Client: The target is the bacterial ribonuclease VapC: MLRAVIDTHALIWYLYGDSRLSLTARNFIEQVAEAGDQLAVSAITLAEMVYLGERERINPQTLERLIAEMASESTLLVEIPLNVAAVLTLKDVPRDIVPELPDRIITATAVSLKLPIITRDRKIQASAISVIW

The starting nanobody, numbered sequentially along its chain, is: QVQLQESGGGLVQPGGSLRLSCAASGLVLSFFVASWYRQAPGKERELVATTSTSGSSTQYADSVKGRFTISRDNAKNTVSLQMNSLKPEDTAVYYCNLKSDGLELGLDYWGQGTQVTVSS

Consultant: Every structure and binding outcome here is computed, not measured.

Client: The first candidate is S30R+G102D+Y109L. In CDR1, S30 hydrogen-bonds to target E69. In CDR3, G102 grazes target Y16 and N59, and Y109 hydrogen-bonds to target G17's backbone. Does this improve predicted binding?

Consultant: Yes, and it becomes the parent sequence. R30 forms a salt bridge with target E69 and lies against R65 and A68. D102 rests on target Y16 and N59, hydrogen-bonding to the latter's backbone. These gains probably outweigh L109 disengaging and some lost contacts at binder L105 and G106.

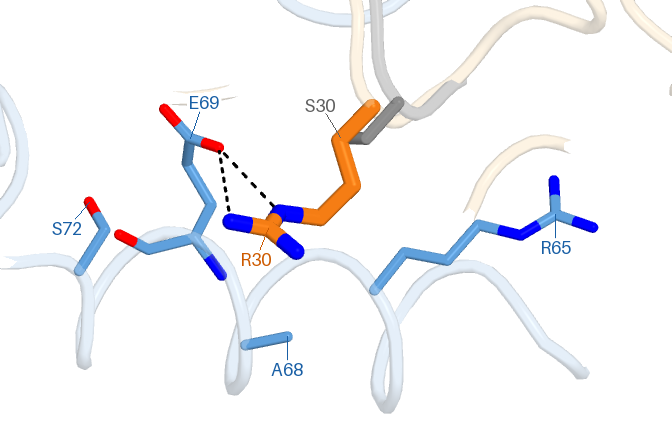
S30R beside target R65, A68, E69 and S72, with the old side chain gray, the new one orange and the target blue. Dashes in these pictures mark polar contacts in a single prediction; a bond that most other predictions lack is treated as absent in the text.

Client: Next is E104Q+L107N, in CDR3. E104 forms a salt bridge with target R20, and L107 touches target G17. Is this a predicted upgrade?

Consultant: Yes, so both edits carry forward. Q104 hydrogen-bonds to target R20 through a backbone contact, and to E56's backbone. N107 has no steady partner, but binder L105 regains target I12 and I58, and G106 regains D18. A neutral glutamine may sit more comfortably near the target's acidic E56.

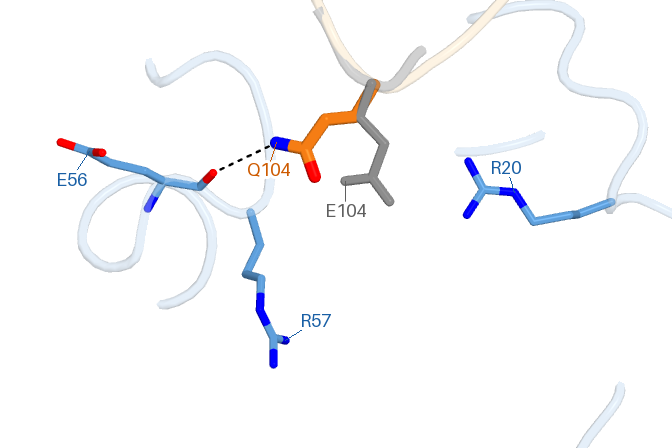
E104Q with target R20, E56 and R57.

Client: In L27V+T53K, CDR1's L27 brushes target Y14, L15, G17 and E30, while CDR2's T53 rests on target R65. Should I expect binding to stay intact or change?

Consultant: Expect a large change for the worse. K53 brings positive charge close to target R65, probably causing repulsion. V27 makes only glancing contact, and binder V28 loses its backbone hydrogen bond to target L15.

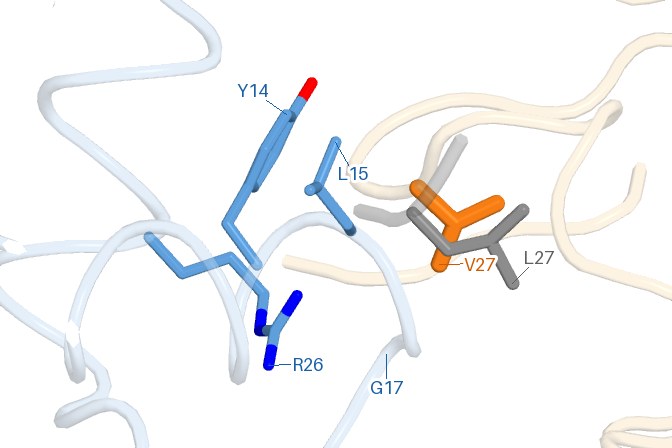
L27V with target Y14, L15, G17 and R26.

Client: Take R30S+L105K+G106Q. R30 pairs with target E69, L105 nestles against target I12, Y16 and I58, and G106 has a backbone hydrogen bond with target D18. Is this a worse binder than the parent sequence?

Consultant: Yes, it is predicted to bind far worse. S30 keeps only a hydrogen bond to target E69, while K105 and Q106 find no stable partner. Lysine's charge is probably ill-suited to leucine's hydrophobic patch.

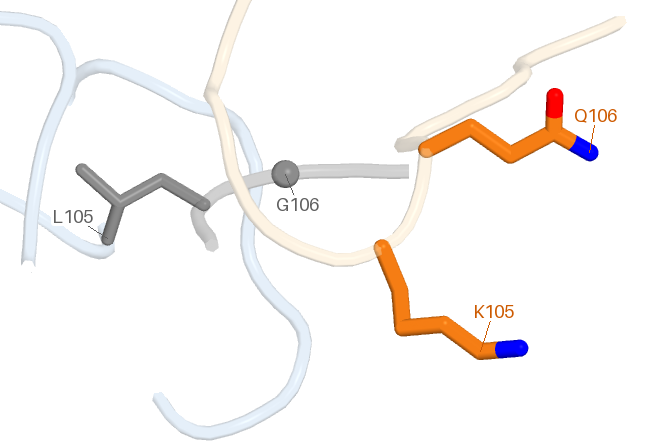
L105K+G106Q, with the old binder overlaid on the new pose and no target residue near enough to draw.

Client: Now L27W+V28W+R30H. L27 barely meets the target, V28 sits against target Y14, L15 and E69, and R30 pairs with E69. Does this improve binding in the model?

Consultant: No, predicted binding is much worse, and no reliable pose emerges. There are no contacts to interpret, though adjacent tryptophans may be too bulky here.

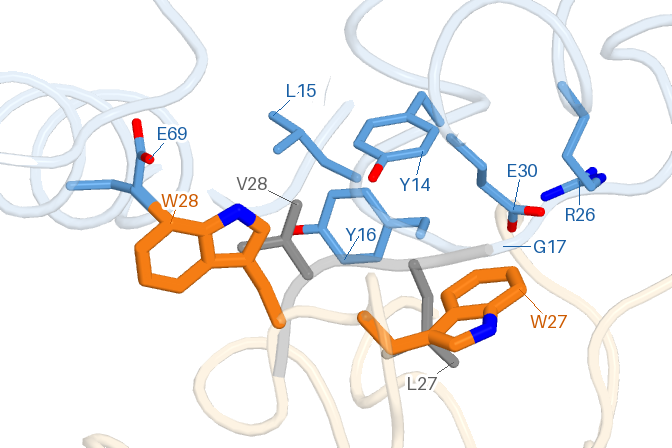
V28W+L27W near target Y14, L15, Y16, G17 and E69.

Client: What about G26R+G106K? Binder G26 makes backbone hydrogen bonds with target R26 and E30, and G106 with target D18. Is this an upgrade?

Consultant: No, it is a steep predicted downgrade. The new arginine forms a salt bridge with target E30, but both glycines' backbone bonds vanish, as does binder V28's to target L15. Glycine may permit loop shapes that larger residues disfavor.

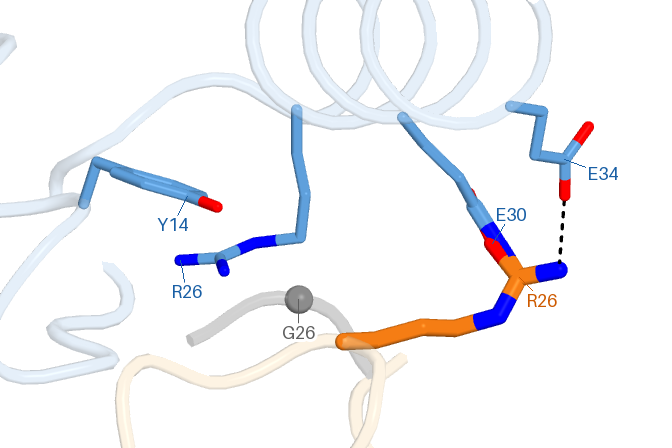
G26R with target Y14, R26, E30 and E34.

Client: In F32H+N107G, CDR1's F32 leans on target Y16, and N107 has no lasting contact. Should I expect binding to hold or shift?

Consultant: Expect a shift for the better, making this the parent sequence. H32 still leans on target Y16 and adds a hydrogen bond to its backbone, which phenylalanine's ring cannot make. Binder L27 settles onto target G17. G107 stays unengaged but could help the loop bend, so credit is uncertain.

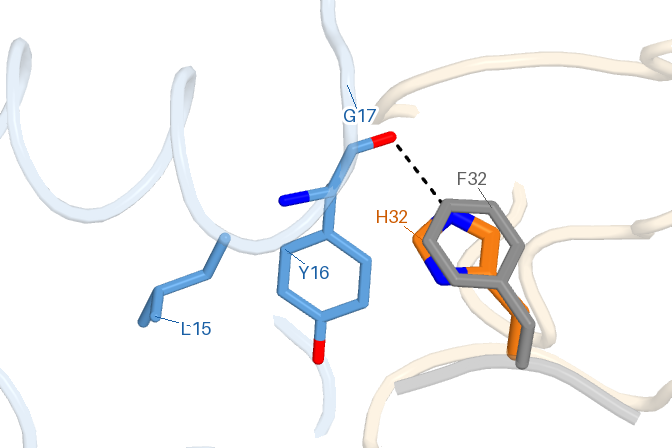
F32H with target L15, Y16 and G17.

Client: Next, V28K+H32Q. V28 fits against target Y14, L15 and E69, bonding backbone to backbone with L15, and H32 holds target Y16. Does the model make this a worse binder?

Consultant: Yes, far worse. K28 only skims target L15, Q32 only skims Y16, and CDR3 loses contacts too. Flexible polar chains probably cannot replace a compact hydrophobic residue and a flat ring.

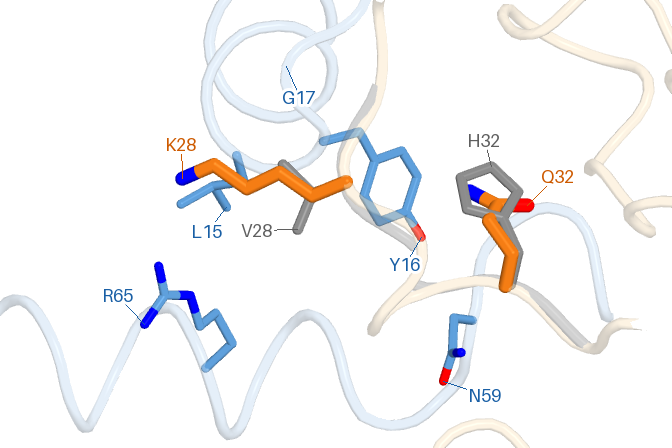
V28K+H32Q near target L15, Y16 and G17, with the old binder overlaid on the new pose.

Client: Consider R30E+D102S. R30 pairs with target E69, while D102 touches target Y16 and I58 and bonds to N59's backbone. Does this improve predicted binding?

Consultant: No, it makes it much worse, leaving no trustworthy pose. Glutamate would face the target's negative E69, a plausible cause, though D102S may also contribute.

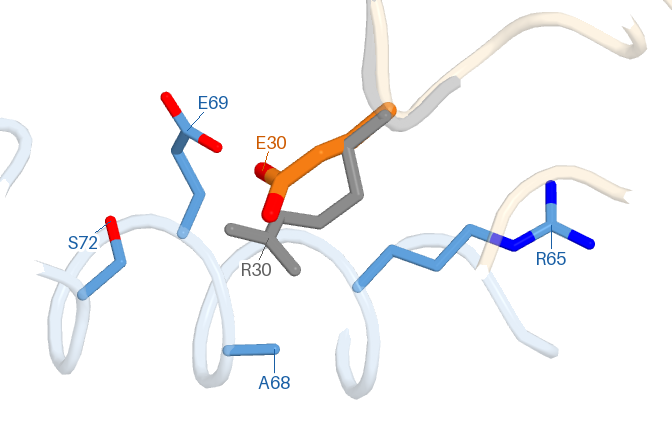
R30E overlaid on the earlier design's pose, with target R65, A68, E69 and S72.

Client: Then G26M+D102G+L105P. G26 bonds to target R26 and E30, D102 to target N59, and L105 covers target I12, Y16 and I58. Is this an upgrade on the parent sequence?

Consultant: No, it is a large predicted downgrade. M26 makes a backbone bond with target Y14 instead, and binder L27 shifts toward target Y14, E69 and L76. G102 and P105 hardly reach the target. CDR1 seems to slip as CDR3 loses its grip.

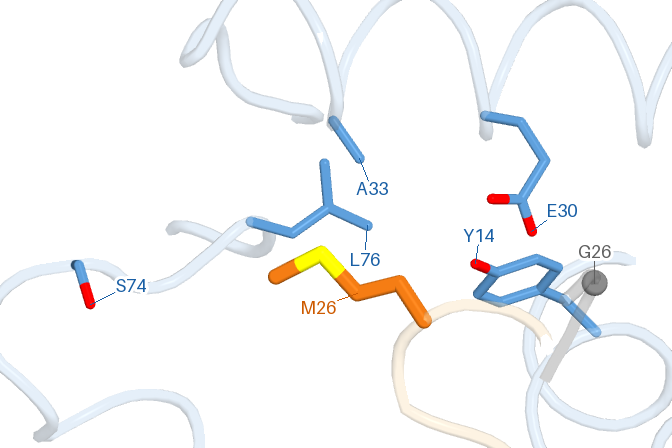
G26M near target Y14, E30 and L76, with the old binder overlaid on the new pose.

Client: In F31L+D101N+D102L, CDR1's F31 sits among target L15, Y16, T62, R65 and L66. CDR3's D101 forms a salt bridge with target R65 and, like D102, hydrogen-bonds to N59. Should I expect binding to stay intact?

Consultant: No, expect it to worsen sharply, with no convincing pose. Leucine may underfill the aromatic ring's site, and asparagine lacks the charge to pair with target R65, but the edits cannot be separated.

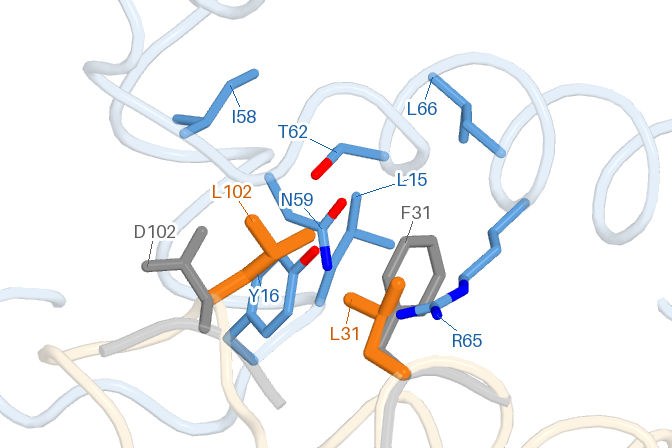
F31L+D102L overlaid on the earlier design's pose, with target L15, Y16, N59, R65 and L66.

Client: Now L27F+H32W+G106P. L27 touches target G17, H32 bonds to target Y16's backbone, and G106 to target D18. Is this a worse binder?

Consultant: Yes, it is predicted to bind worse. F27 and W32 keep their packing, but the hydrogen bonds at 32 and 106 disappear; proline has no backbone NH to donate. Binder D102 also leaves target N59 and approaches the like-charged D18, which is probably unfavorable.

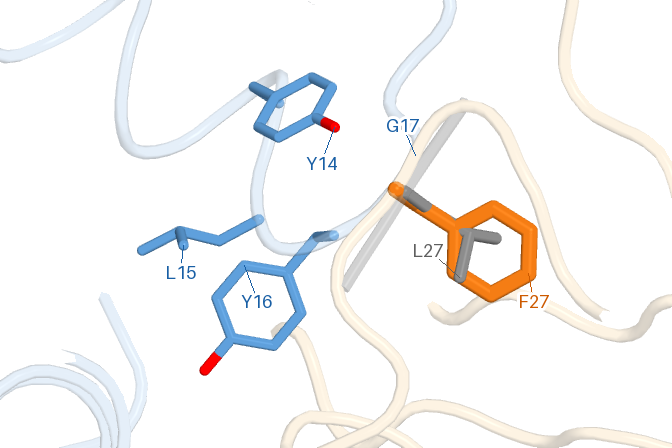
L27F with target Y14, L15, Y16 and G17.

Client: How about L27F+R30W, where L27 touches target G17 and R30 lies along target R65, A68 and E69? Does it improve computed binding?

Consultant: No, it makes it far worse. F27 still touches target G17, and W30 meets L15 and E69, but without a salt bridge. Binder G26 and V28 lose backbone bonds to target E30 and L15, suggesting that the bulk displaces CDR1.

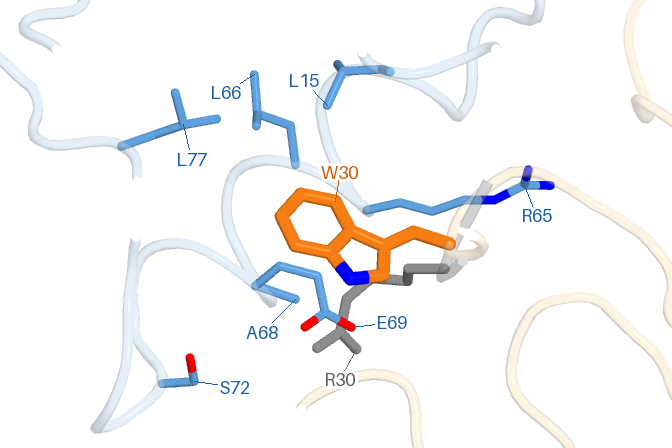
R30W with target L15, R65, A68 and E69.

Client: L27M+R30I replaces those same residues, on target G17 and E69. Is it an upgrade?

Consultant: No, it is a severe predicted downgrade, with no dependable pose. Isoleucine cannot pair with target E69, but serine gives a pose without a salt bridge, so shape or L27M may matter too.

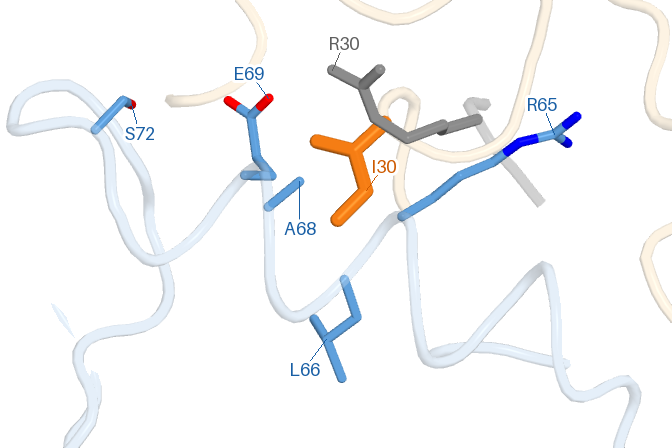
R30I with target R65, L66, A68 and E69.

Client: Take R30S+Q104E. R30 pairs with target E69, and Q104 bonds to target R20 and E56's backbone. Should I expect binding to stay intact or change?

Consultant: Expect a change for the worse. S30 offers target E69 just a hydrogen bond. E104 keeps the link to target R20 but loses E56, probably because its carboxylate cannot donate a hydrogen bond as glutamine does.

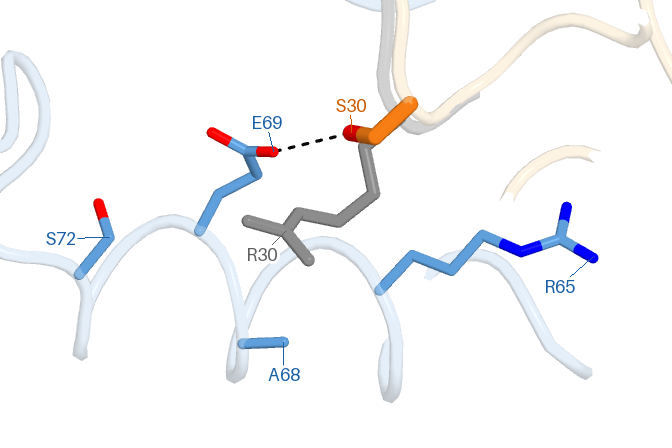
R30S with target R65, A68, E69 and S72.

Client: Which design comes out best overall?

Consultant: The parent sequence that emerges from F32H+N107G. It carries S30R+F32H+G102D+E104Q+L107G+Y109L relative to the start, with far better predicted binding and a confidently modelled interface.

Its sequence is: QVQLQESGGGLVQPGGSLRLSCAASGLVLRFHVASWYRQAPGKERELVATTSTSGSSTQYADSVKGRFTISRDNAKNTVSLQMNSLKPEDTAVYYCNLKSDDLQLGGDLWGQGTQVTVSS

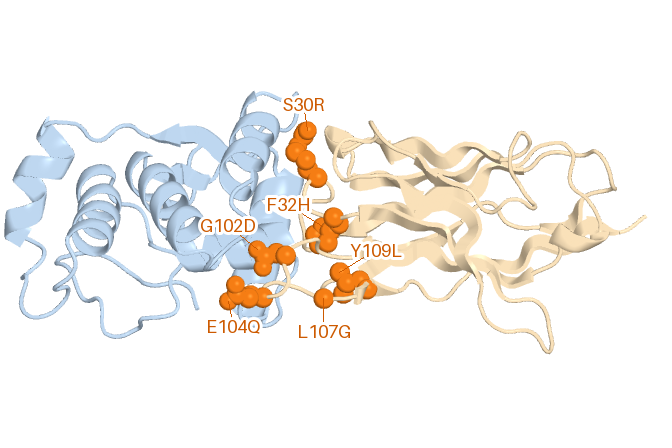
The final complex, with the target pale blue, the binder pale orange and side chains that differ from the start as orange spheres.

Client: What does this target want from a binder?

Consultant: Edits always come in groups, so individual roles are inferred. In CDR1, the predictions favor a compact hydrophobic V28 against target Y14 and L15, a positive R30 facing E69, an aromatic F31 between L15, Y16 and the R65 helix, and a hydrogen-bonding ring, H32, on Y16.

In CDR3, they favor an acidic D101 opposite target R65, D102 bonding to N59, a neutral Q104 by R20 and E56, and a hydrophobic L105 on I12, Y16 and I58. Glycines at binder 26 and 106 appear to support backbone bonding, while 107 and 109 need no direct contact.

The predictions argue against replacing binder L27, adding bulk in CDR1, putting lysine at 28 or 105, and setting like charges together, as with binder 53 against target R65 or binder 30 against target E69.